# A minibinder against an Actinomycetes ketosteroid isomerase-like protein

The starting design is a 73-residue minibinder that lays an N-terminal loop and two helices against a ketosteroid isomerase-like protein from Actinomycetes.

Target: MNATGIVEKALRAGREQDGEALAALMAPDGWIEWPFRPPGAPARMTGRARIREFLAGANGLIRFDEYRNVVIHETTDPEVVIAEYDVEGTVVASGAPFRQTVIAVFRVRDGLIESYRDYINPLPLIEVLNAT

Starting design: NDDEFDARAFVKALLAAGFPPESVFKTAASYAKMFGVSIEELVRALESDDATPDEREVLALARERLRELRAQQ

The two are predicted to dock like this:
């Protein structure tokens, strides 16, 4: 399966909030990065096991109702794929709407995600976490 | 180390951005939980000799949360 196919599976797992499926697509020593973050927030999380635990906790906070405007860009490097998508969701604790616009840069090696650079906007997330 | 949650830097940044102490505490507690930092660890990270009044308020809220969790045992 090529890098595009792996990324399509990762977006589906994310949309369905299937943290086990998404973690299984990560390399054992793969990592997630957050380039946009408040000072003090972690920039990176390394390791499939740690990522699995993180996703299990995080997926309970916001219900994803829809992904929209999904675009997958292949690049001149066959290992690197870029995804764009919008999330429409609902904060579980309060019922408040949540919106996110995402660019994600993936590097895929040996059929697994080595790196997942998650360019989320932290401000919508901070606003909803205040409600929890 | 950018790979670890620096709760003190996080709290300072959000207070400087104008968020009130209660909101900063809730956000910091949620981030701590997401990254596997216990409320006990959060309290220890926020203890400081040179804390501002707003930082002391955030710490007080964290200590209150810790007491509440212990009382539920």
């Amino acid at each position: 399966m090529n890098a595009t196919g792996i990324v399509e599976k990762a977006l589906r797992a994310g949309r369905e909030q299937d943290g086990e499926a998404l973690a299984a697509l990560m390399a054992p020593d793969g990592w997630i990065e957050w380039p946009f973050r408040p000072p003090g927030a972690p920039a990176r999380m390394t390791g499939r096991a740690r990522i699995r635990e993180f996703l299990a906790g995080a997926n309970g906070l916001i219900r994803f109702d829809e992904y929209r405007n999904v675009v997958i860009h292949e690049t001149t490097d066959p290992e690197v794929v870029i995804a764009e998508y919008d999330v429409e969701g609902t904060v579980v604790a309060s019922g408040a709407p949540f919106r996110q616009t995402v660019i994600a840069v993936f590097r895929v090696r040996d059929g697994l995600i080595e790196s997942y650079r998650d360019y989320i906007n932290p401000l919508p997330l901070i606003e909803v976490l205040n409600a929890t | 180390n950018d790979d670890e949650f620096d709760a003190r830097a996080f709290v300072k940044a959000l207070l400087a951005a104008g968020f009130p102490p209660e909101s900063v505490f809730k956000t910091a507690a949620s981030y701590a939980k997401m990254f596997g930092v216990s409320i006990e660890e959060l309290v220890r990270a926020l203890e400081s000799d040179d804390a501002t009044p707003d930082e002391r308020e955030v710490l007080a809220l964290a200590r209150e949360r810790l007491r509440e969790l212990r009382a539920q045992q």

The binder's N-terminal loop follows the target's Pro38–Ala43 loop, with backbone hydrogen bonds from binder Asp2 to Ala43 and from binder Asp6 to Gly40. The binder's Phe5, Phe10, Tyr31 and Phe35 gather around this same loop, and its Asp3 rests against target Arg44. Binder helix 2 also meets the target's C-terminal helix at Ile126, Leu129 and Asn130.

Nothing here is measured: the structures are predicted, and each effect is judged by how the prediction rates the interface. Each mutant is built on the baseline, the best design so far, and compared with it.

## Along the target's proline-rich loop

The first mutant, F10Y with M34T, scores far below the starting design. In binder helix 1, Phe10 lies against target Pro38, Gly40 and Ala41; the tyrosine gives up Pro38 and makes a backbone hydrogen bond with Pro39. In helix 2, the shorter Thr34 keeps target Phe54 but trades Leu61 for Met45 and Arg50. The whole binder shifts, so neither mutation can be blamed alone, and neither is kept.

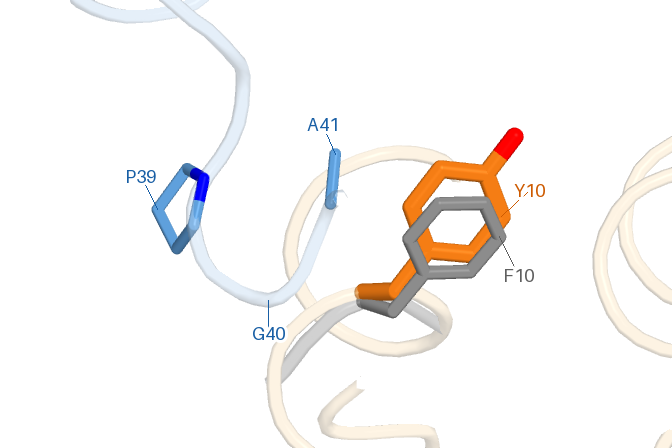
F10Y beside target Pro39, Gly40 and Ala41, with the old binder laid onto the new pose, the old side chain gray, the new one orange and target residues blue. Here and below, any dashes link polar atoms that lie close in one sampled model; some don't hold up in repeat predictions, and the text doesn't count them.

The combination of D6L, F10E and F19Y is strongly disfavored by the calculation. The mutant cannot be placed reliably, leaving only the old contacts to reason from: binder Asp6 and Phe10 hold the target loop, while binder Phe19 grazes target Ile126. A carboxylate facing the target's nonpolar Pro38 and Ala41 is a plausible cost, though not an isolated one.

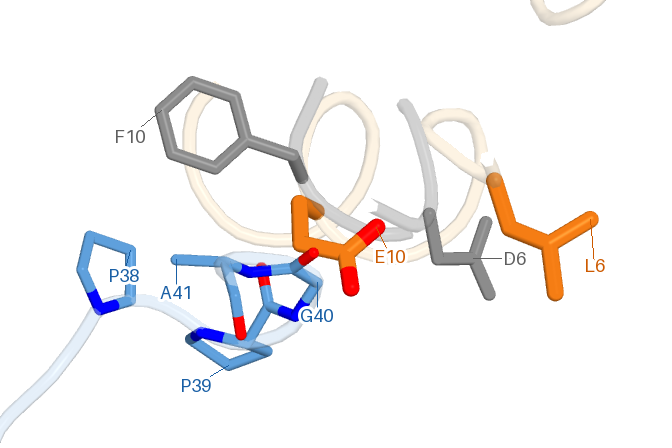
F10E and D6L, laid onto the earlier pose, beside target Pro38, Pro39, Gly40 and Ala41.

With F5T alone, the modelled interaction gets much weaker. The binder's Phe5 covers target Gly40 and Pro42, and with threonine there the prediction finds no dependable binding mode. Glycine and proline offer a good surface for an aromatic ring, and a small, branched side chain probably cannot span it.

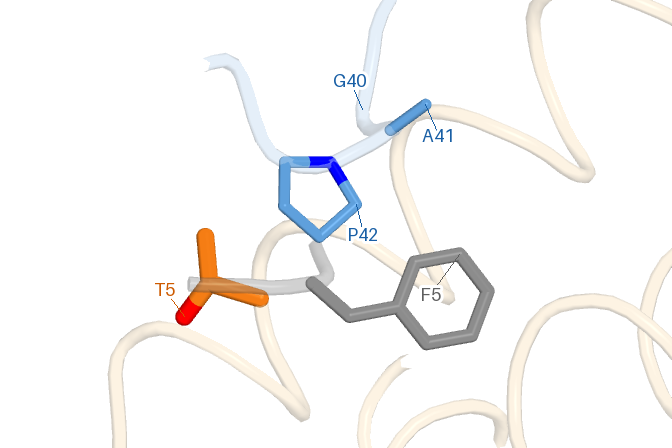
F5T, superposed on the earlier pose, with target Gly40, Ala41 and Pro42.

## The Arg44–Thr46 strand and the adjoining loop

D3E is computed to be favorable and becomes the baseline. Where binder Asp3 only leans on target Arg44, Glu3 forms salt bridges with Arg44 and Arg50, hydrogen-bonds to Thr46 and touches Met45. Binder Asp2 also settles against Arg44. The charge is unchanged, so the gain most likely comes from reach, with one extra methylene bringing the carboxylate to its partners.

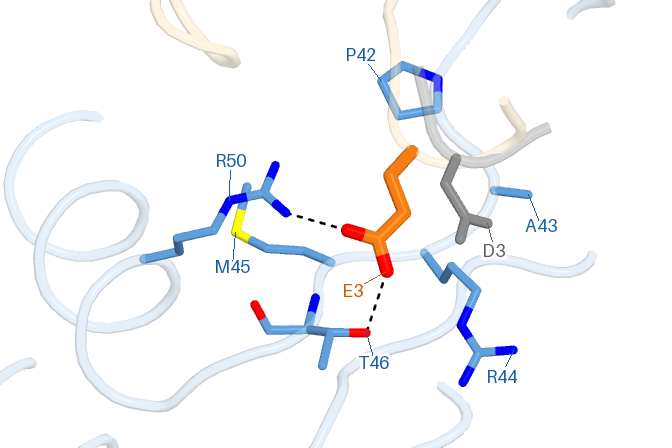
D3E among target Arg44, Met45, Thr46 and Arg50.

A9R with V24T scores above that baseline, and both are carried forward. In binder helix 1, Ala9 hardly reaches target Pro39 and Gly40, whereas arginine lies against both. Position 24 in helix 2 has no persistent target contact before or after. Elsewhere, binder Lys26 gains target Thr132, and binder Thr27 loses its hydrogen bond to target Asn130. Better coverage of the loop is the likelier explanation, but the mutations are not tested apart.

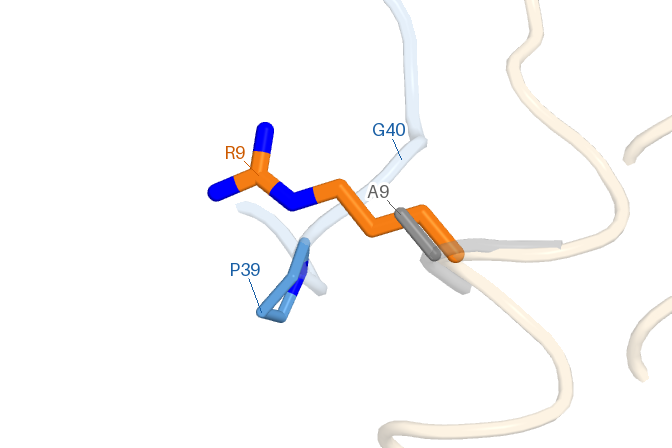
A9R next to target Pro39 and Gly40.

Together, E4I, F10W and Y31V are computed to be highly unfavorable. Binder position 4 stays at the fringe of the interface. Trp10 touches target Pro38 and Leu129 but leaves Gly40 and Ala41. In helix 2, Tyr31 bridges the target's loop (Pro38, Ala41) and C-terminal helix (Leu125, Leu129), while valine keeps only Leu129. Enlarging one ring and removing the other seems to spoil the fit around the loop.

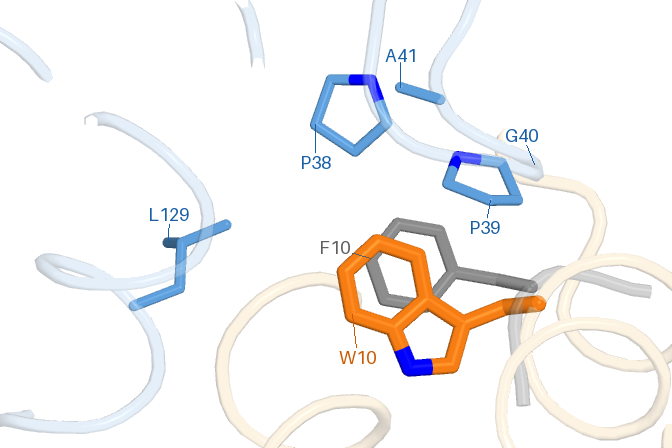
F10W with the target's Pro38–Ala41 segment and Leu129.

The mutant carrying D2K, E4R and F5Y also falls far below the baseline. Binder Lys2 makes backbone hydrogen bonds with target Ala43 and Arg44 but no longer nestles against them, and binder Arg4 remains peripheral. Tyr5 keeps target Pro42 and loses Gly40, while binder Phe10 comes away from Gly40 and Ala41. Added positive charge near the target's arginines may hurt, as may the new hydroxyl.

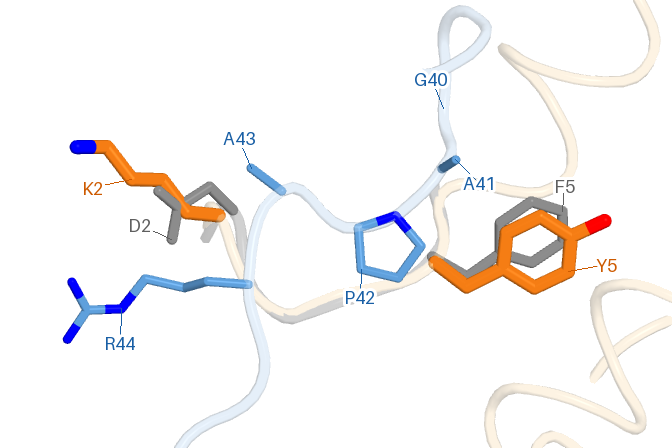
D2K and F5Y along the target's Gly40–Arg44 stretch.

A13P makes the modelled interaction much weaker. Both residues touch target Pro39, but proline lacks the amide hydrogen that a helix needs and probably distorts binder helix 1. Consistent with that, nearby Phe10 loses target Gly40 and Ala41. New hydrogen bonds from binder Thr27 to target Asn130 do not compensate.

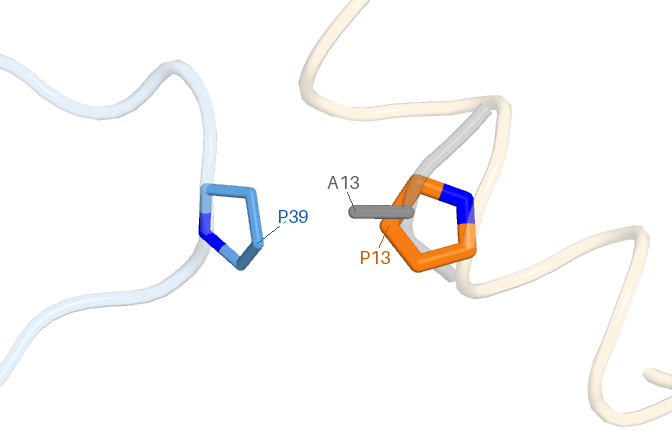
A13P opposite target Pro39.

## Helix 2 and the N-terminal loop

The calculation strongly disfavors D6Y, R9K and F35Y in combination. Binder Tyr6 preserves the backbone bond to target Gly40, and Tyr35 meets the same target residues as Phe35: Trp34, Pro42, Met45 and Phe54. Binder Lys9, however, has no lasting contact, the pose moves, and binder Glu3 loses its salt bridge to target Arg44. A hydroxyl in that nonpolar pocket could displace the binder, though losing the arginine may matter too.

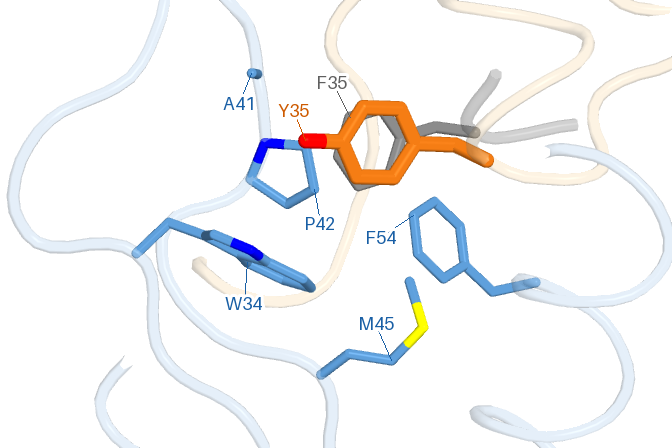
F35Y among target Trp34, Pro42, Met45 and Phe54.

The set F19Y, T27I and S30G is favored by the calculation, and all three join the baseline. Tyr19, in the loop before binder helix 2, stays on target Ile126. Within the helix, Thr27 touches only Ile126, while isoleucine extends to target Leu129 and Asn130; Gly30 largely gives up the serine's contact with Leu129. Binder Lys26 gains a hydrogen bond to the Asn130 backbone. A larger nonpolar residue at 27 plausibly suits this hydrophobic helix face, but the credit belongs to the group.

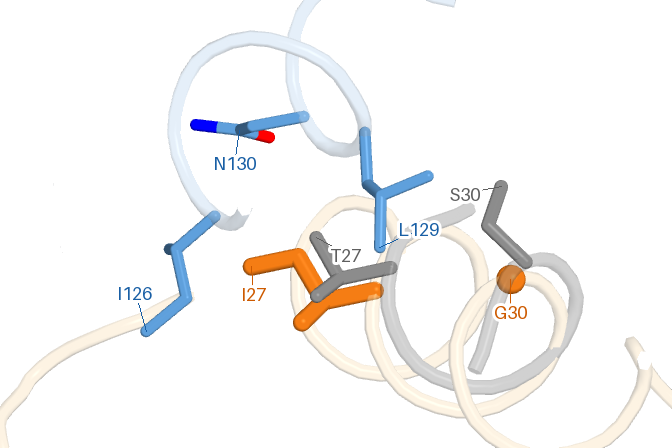
T27I and S30G facing target Ile126, Leu129 and Asn130.

With E3K, E4A and S23N, the design scores far below the new baseline. Binder Lys3 keeps none of the glutamate's interactions with target Arg44, Met45, Thr46 and Arg50. The binder's Ala4 remains marginal, and its Asn23 still hydrogen-bonds to target Asn130, as serine does. Charge reversal beside the arginines is therefore the natural suspect.

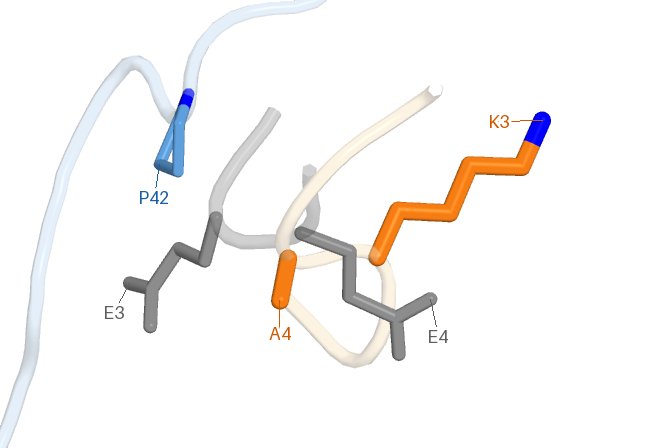
E3K and E4A near target Pro42, with the old binder laid onto the new pose.

F10I, K26A and Y31H together are computed to be very unfavorable, and no trustworthy placement emerges. In the baseline, binder Phe10 and Tyr31 share target Pro38 and Ala41, while binder Lys26 hydrogen-bonds to the backbone of target Asn130 and Thr132. The mutant presumably loosens its hold on loop and helix at once.

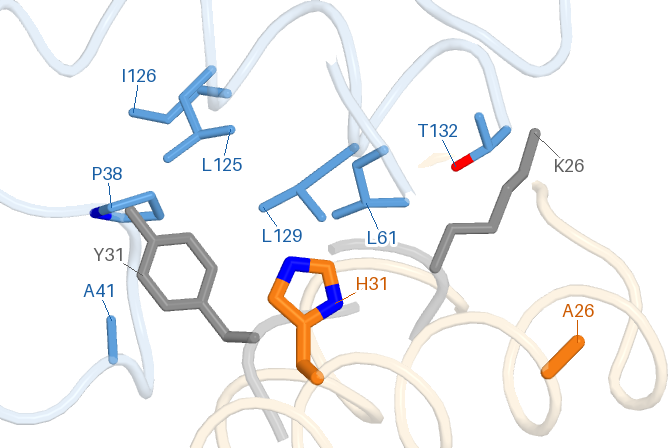
Y31H and K26A with target Pro38, Ala41, Leu125, Leu129 and Thr132.

## The pocket at target Trp34 and Phe54

Pairing D6Y with F35W is heavily disfavored. Again the pose is too uncertain to read new contacts. Tyr6 kept its backbone bond to target Gly40 in the earlier mutant, which points tentatively to tryptophan being too bulky for the pocket that binder Phe35 fills. Still, D6Y is never tested alone.

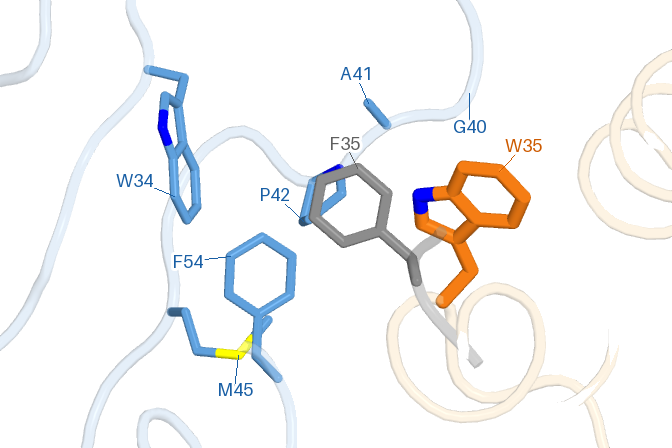
F35W with target Trp34, Pro42, Met45 and Phe54.

R9Y with F35L scores below the baseline. Binder Tyr9 covers target Pro39 and Gly40 as arginine does, while Leu35 retains target Pro42 and Phe54 but loses Trp34 and Met45. Leucine seems to offer suitable chemistry with too little surface, which would fit a milder loss than in the mutants carrying tyrosine or tryptophan here.

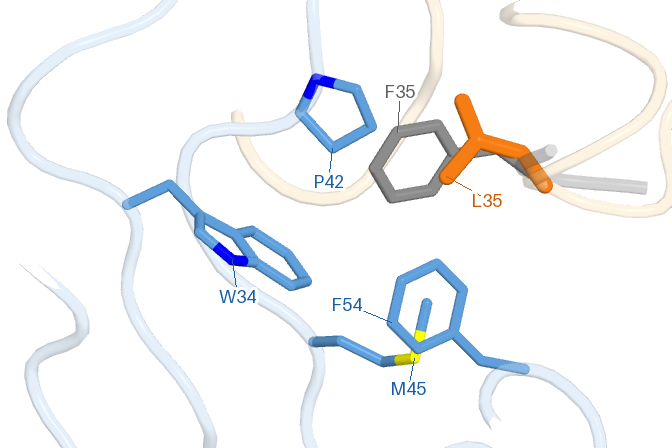
F35L beside target Trp34, Pro42, Met45 and Phe54.

## The target's Gly40–Thr46 stretch

Under E3Y and F5M, the modelled interaction gets far weaker. Binder Tyr3 touches target Met45 and makes a backbone hydrogen bond with Arg44, but cannot form salt bridges. Met5 keeps target Pro42 and loses Ala41, which Phe5 covers in this baseline. Losing either the charge or the ring could account for the result.

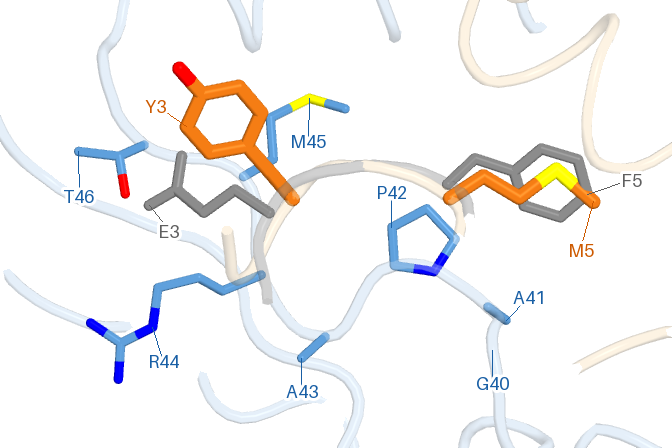
E3Y and F5M along target Gly40 to Thr46.

E3I with D6E is computed to be unfavorable. Binder Ile3 finds nonpolar contacts with target Pro42 and Met45, but the salt bridges go, as does the backbone bond from binder Asp2 to target Ala43. Glu6 engages target Gly40 just as aspartate does. Hydrophobic contact at position 3 appears a poor substitute for charge pairing.

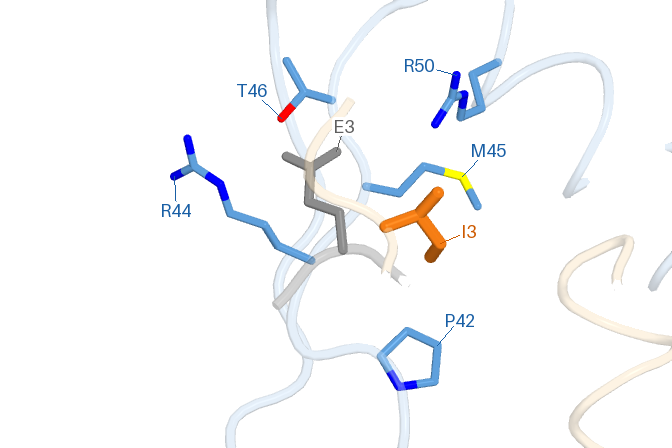
E3I with target Pro42, Arg44, Met45, Thr46 and Arg50.

F5I plus S23Q scores far below the baseline. Binder Ile5 holds target Pro42 but not Ala41. Gln23 touches target Asn130 without the serine's hydrogen bond, and binder Lys26 loses its bonds to the target backbone. Both ends of the interface are affected, although the result echoes the other replacements of Phe5.

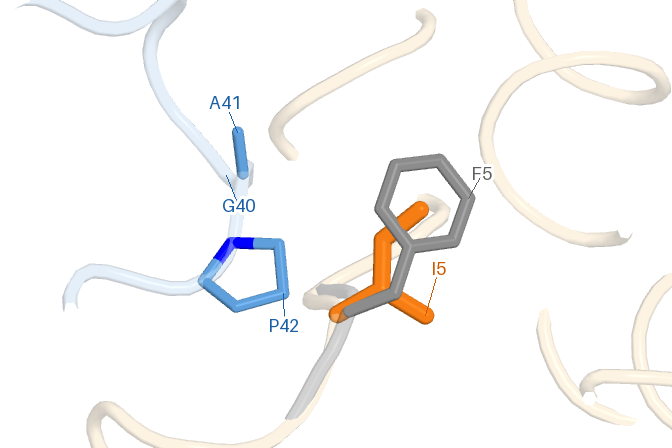
F5I beside target Gly40, Ala41 and Pro42.

D6H is computed to be essentially neutral, so the baseline keeps Asp6. Histidine preserves both the contact and the backbone hydrogen bond with target Gly40, though binder Phe5 slips off target Ala41. This position seems to work mainly through its backbone.

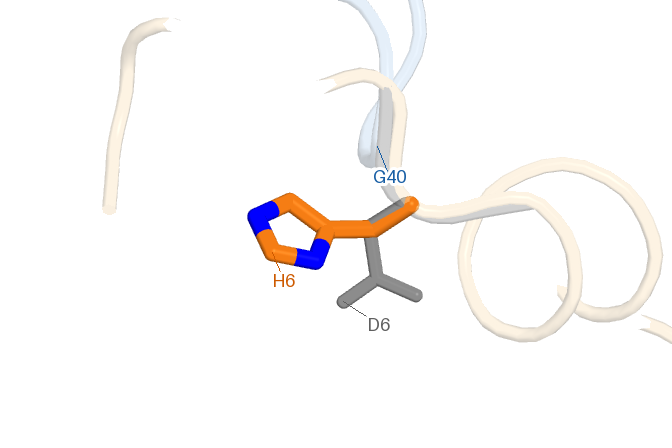
D6H next to target Gly40.

## The interface as a whole

The best design carries D3E, A9R, F19Y, V24T, T27I and S30G. It scores far above the start, and its interface is predicted with confidence.

Final design: NDEEFDARRFVKALLAAGYPPESTFKIAAGYAKMFGVSIEELVRALESDDATPDEREVLALARERLRELRAQQ

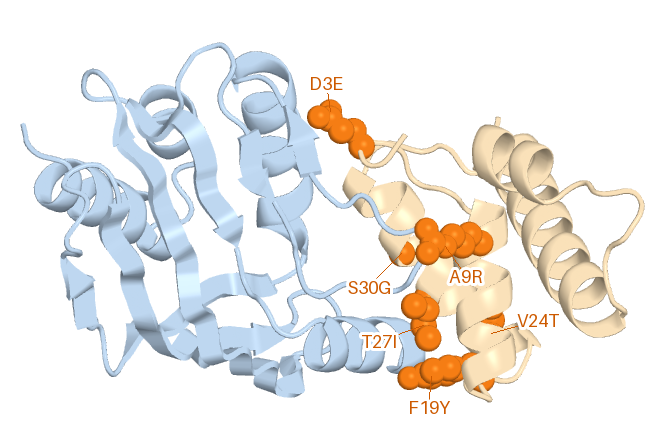
The final complex, with the target pale blue, the binder pale orange and side chains that differ from the start as orange spheres.

The predictions favor a binder that surrounds the target's Pro38–Pro42 segment with aromatic rings: phenylalanine at binder positions 5, 10 and 35, and tyrosine at 31. Every mutant altering one of these is disfavored, although only position 5 is tested alone. Backbone hydrogen bonds from binder positions 2 and 6 line up the two loops, and position 6 tolerates histidine.

The clearest single predicted gain is glutamate at binder position 3, an acid long enough to pair with target Arg44 and Arg50. With less certain individual credit, the predictions also favor arginine at 9 over target Pro39, isoleucine at 27 against target Ile126 and Leu129, and hydrogen-bonding residues at 23 and 26 near target Asn130. They argue against removing or reversing the charge at 3, putting proline in helix 1 at 13, and changing the size or polarity of the four rings.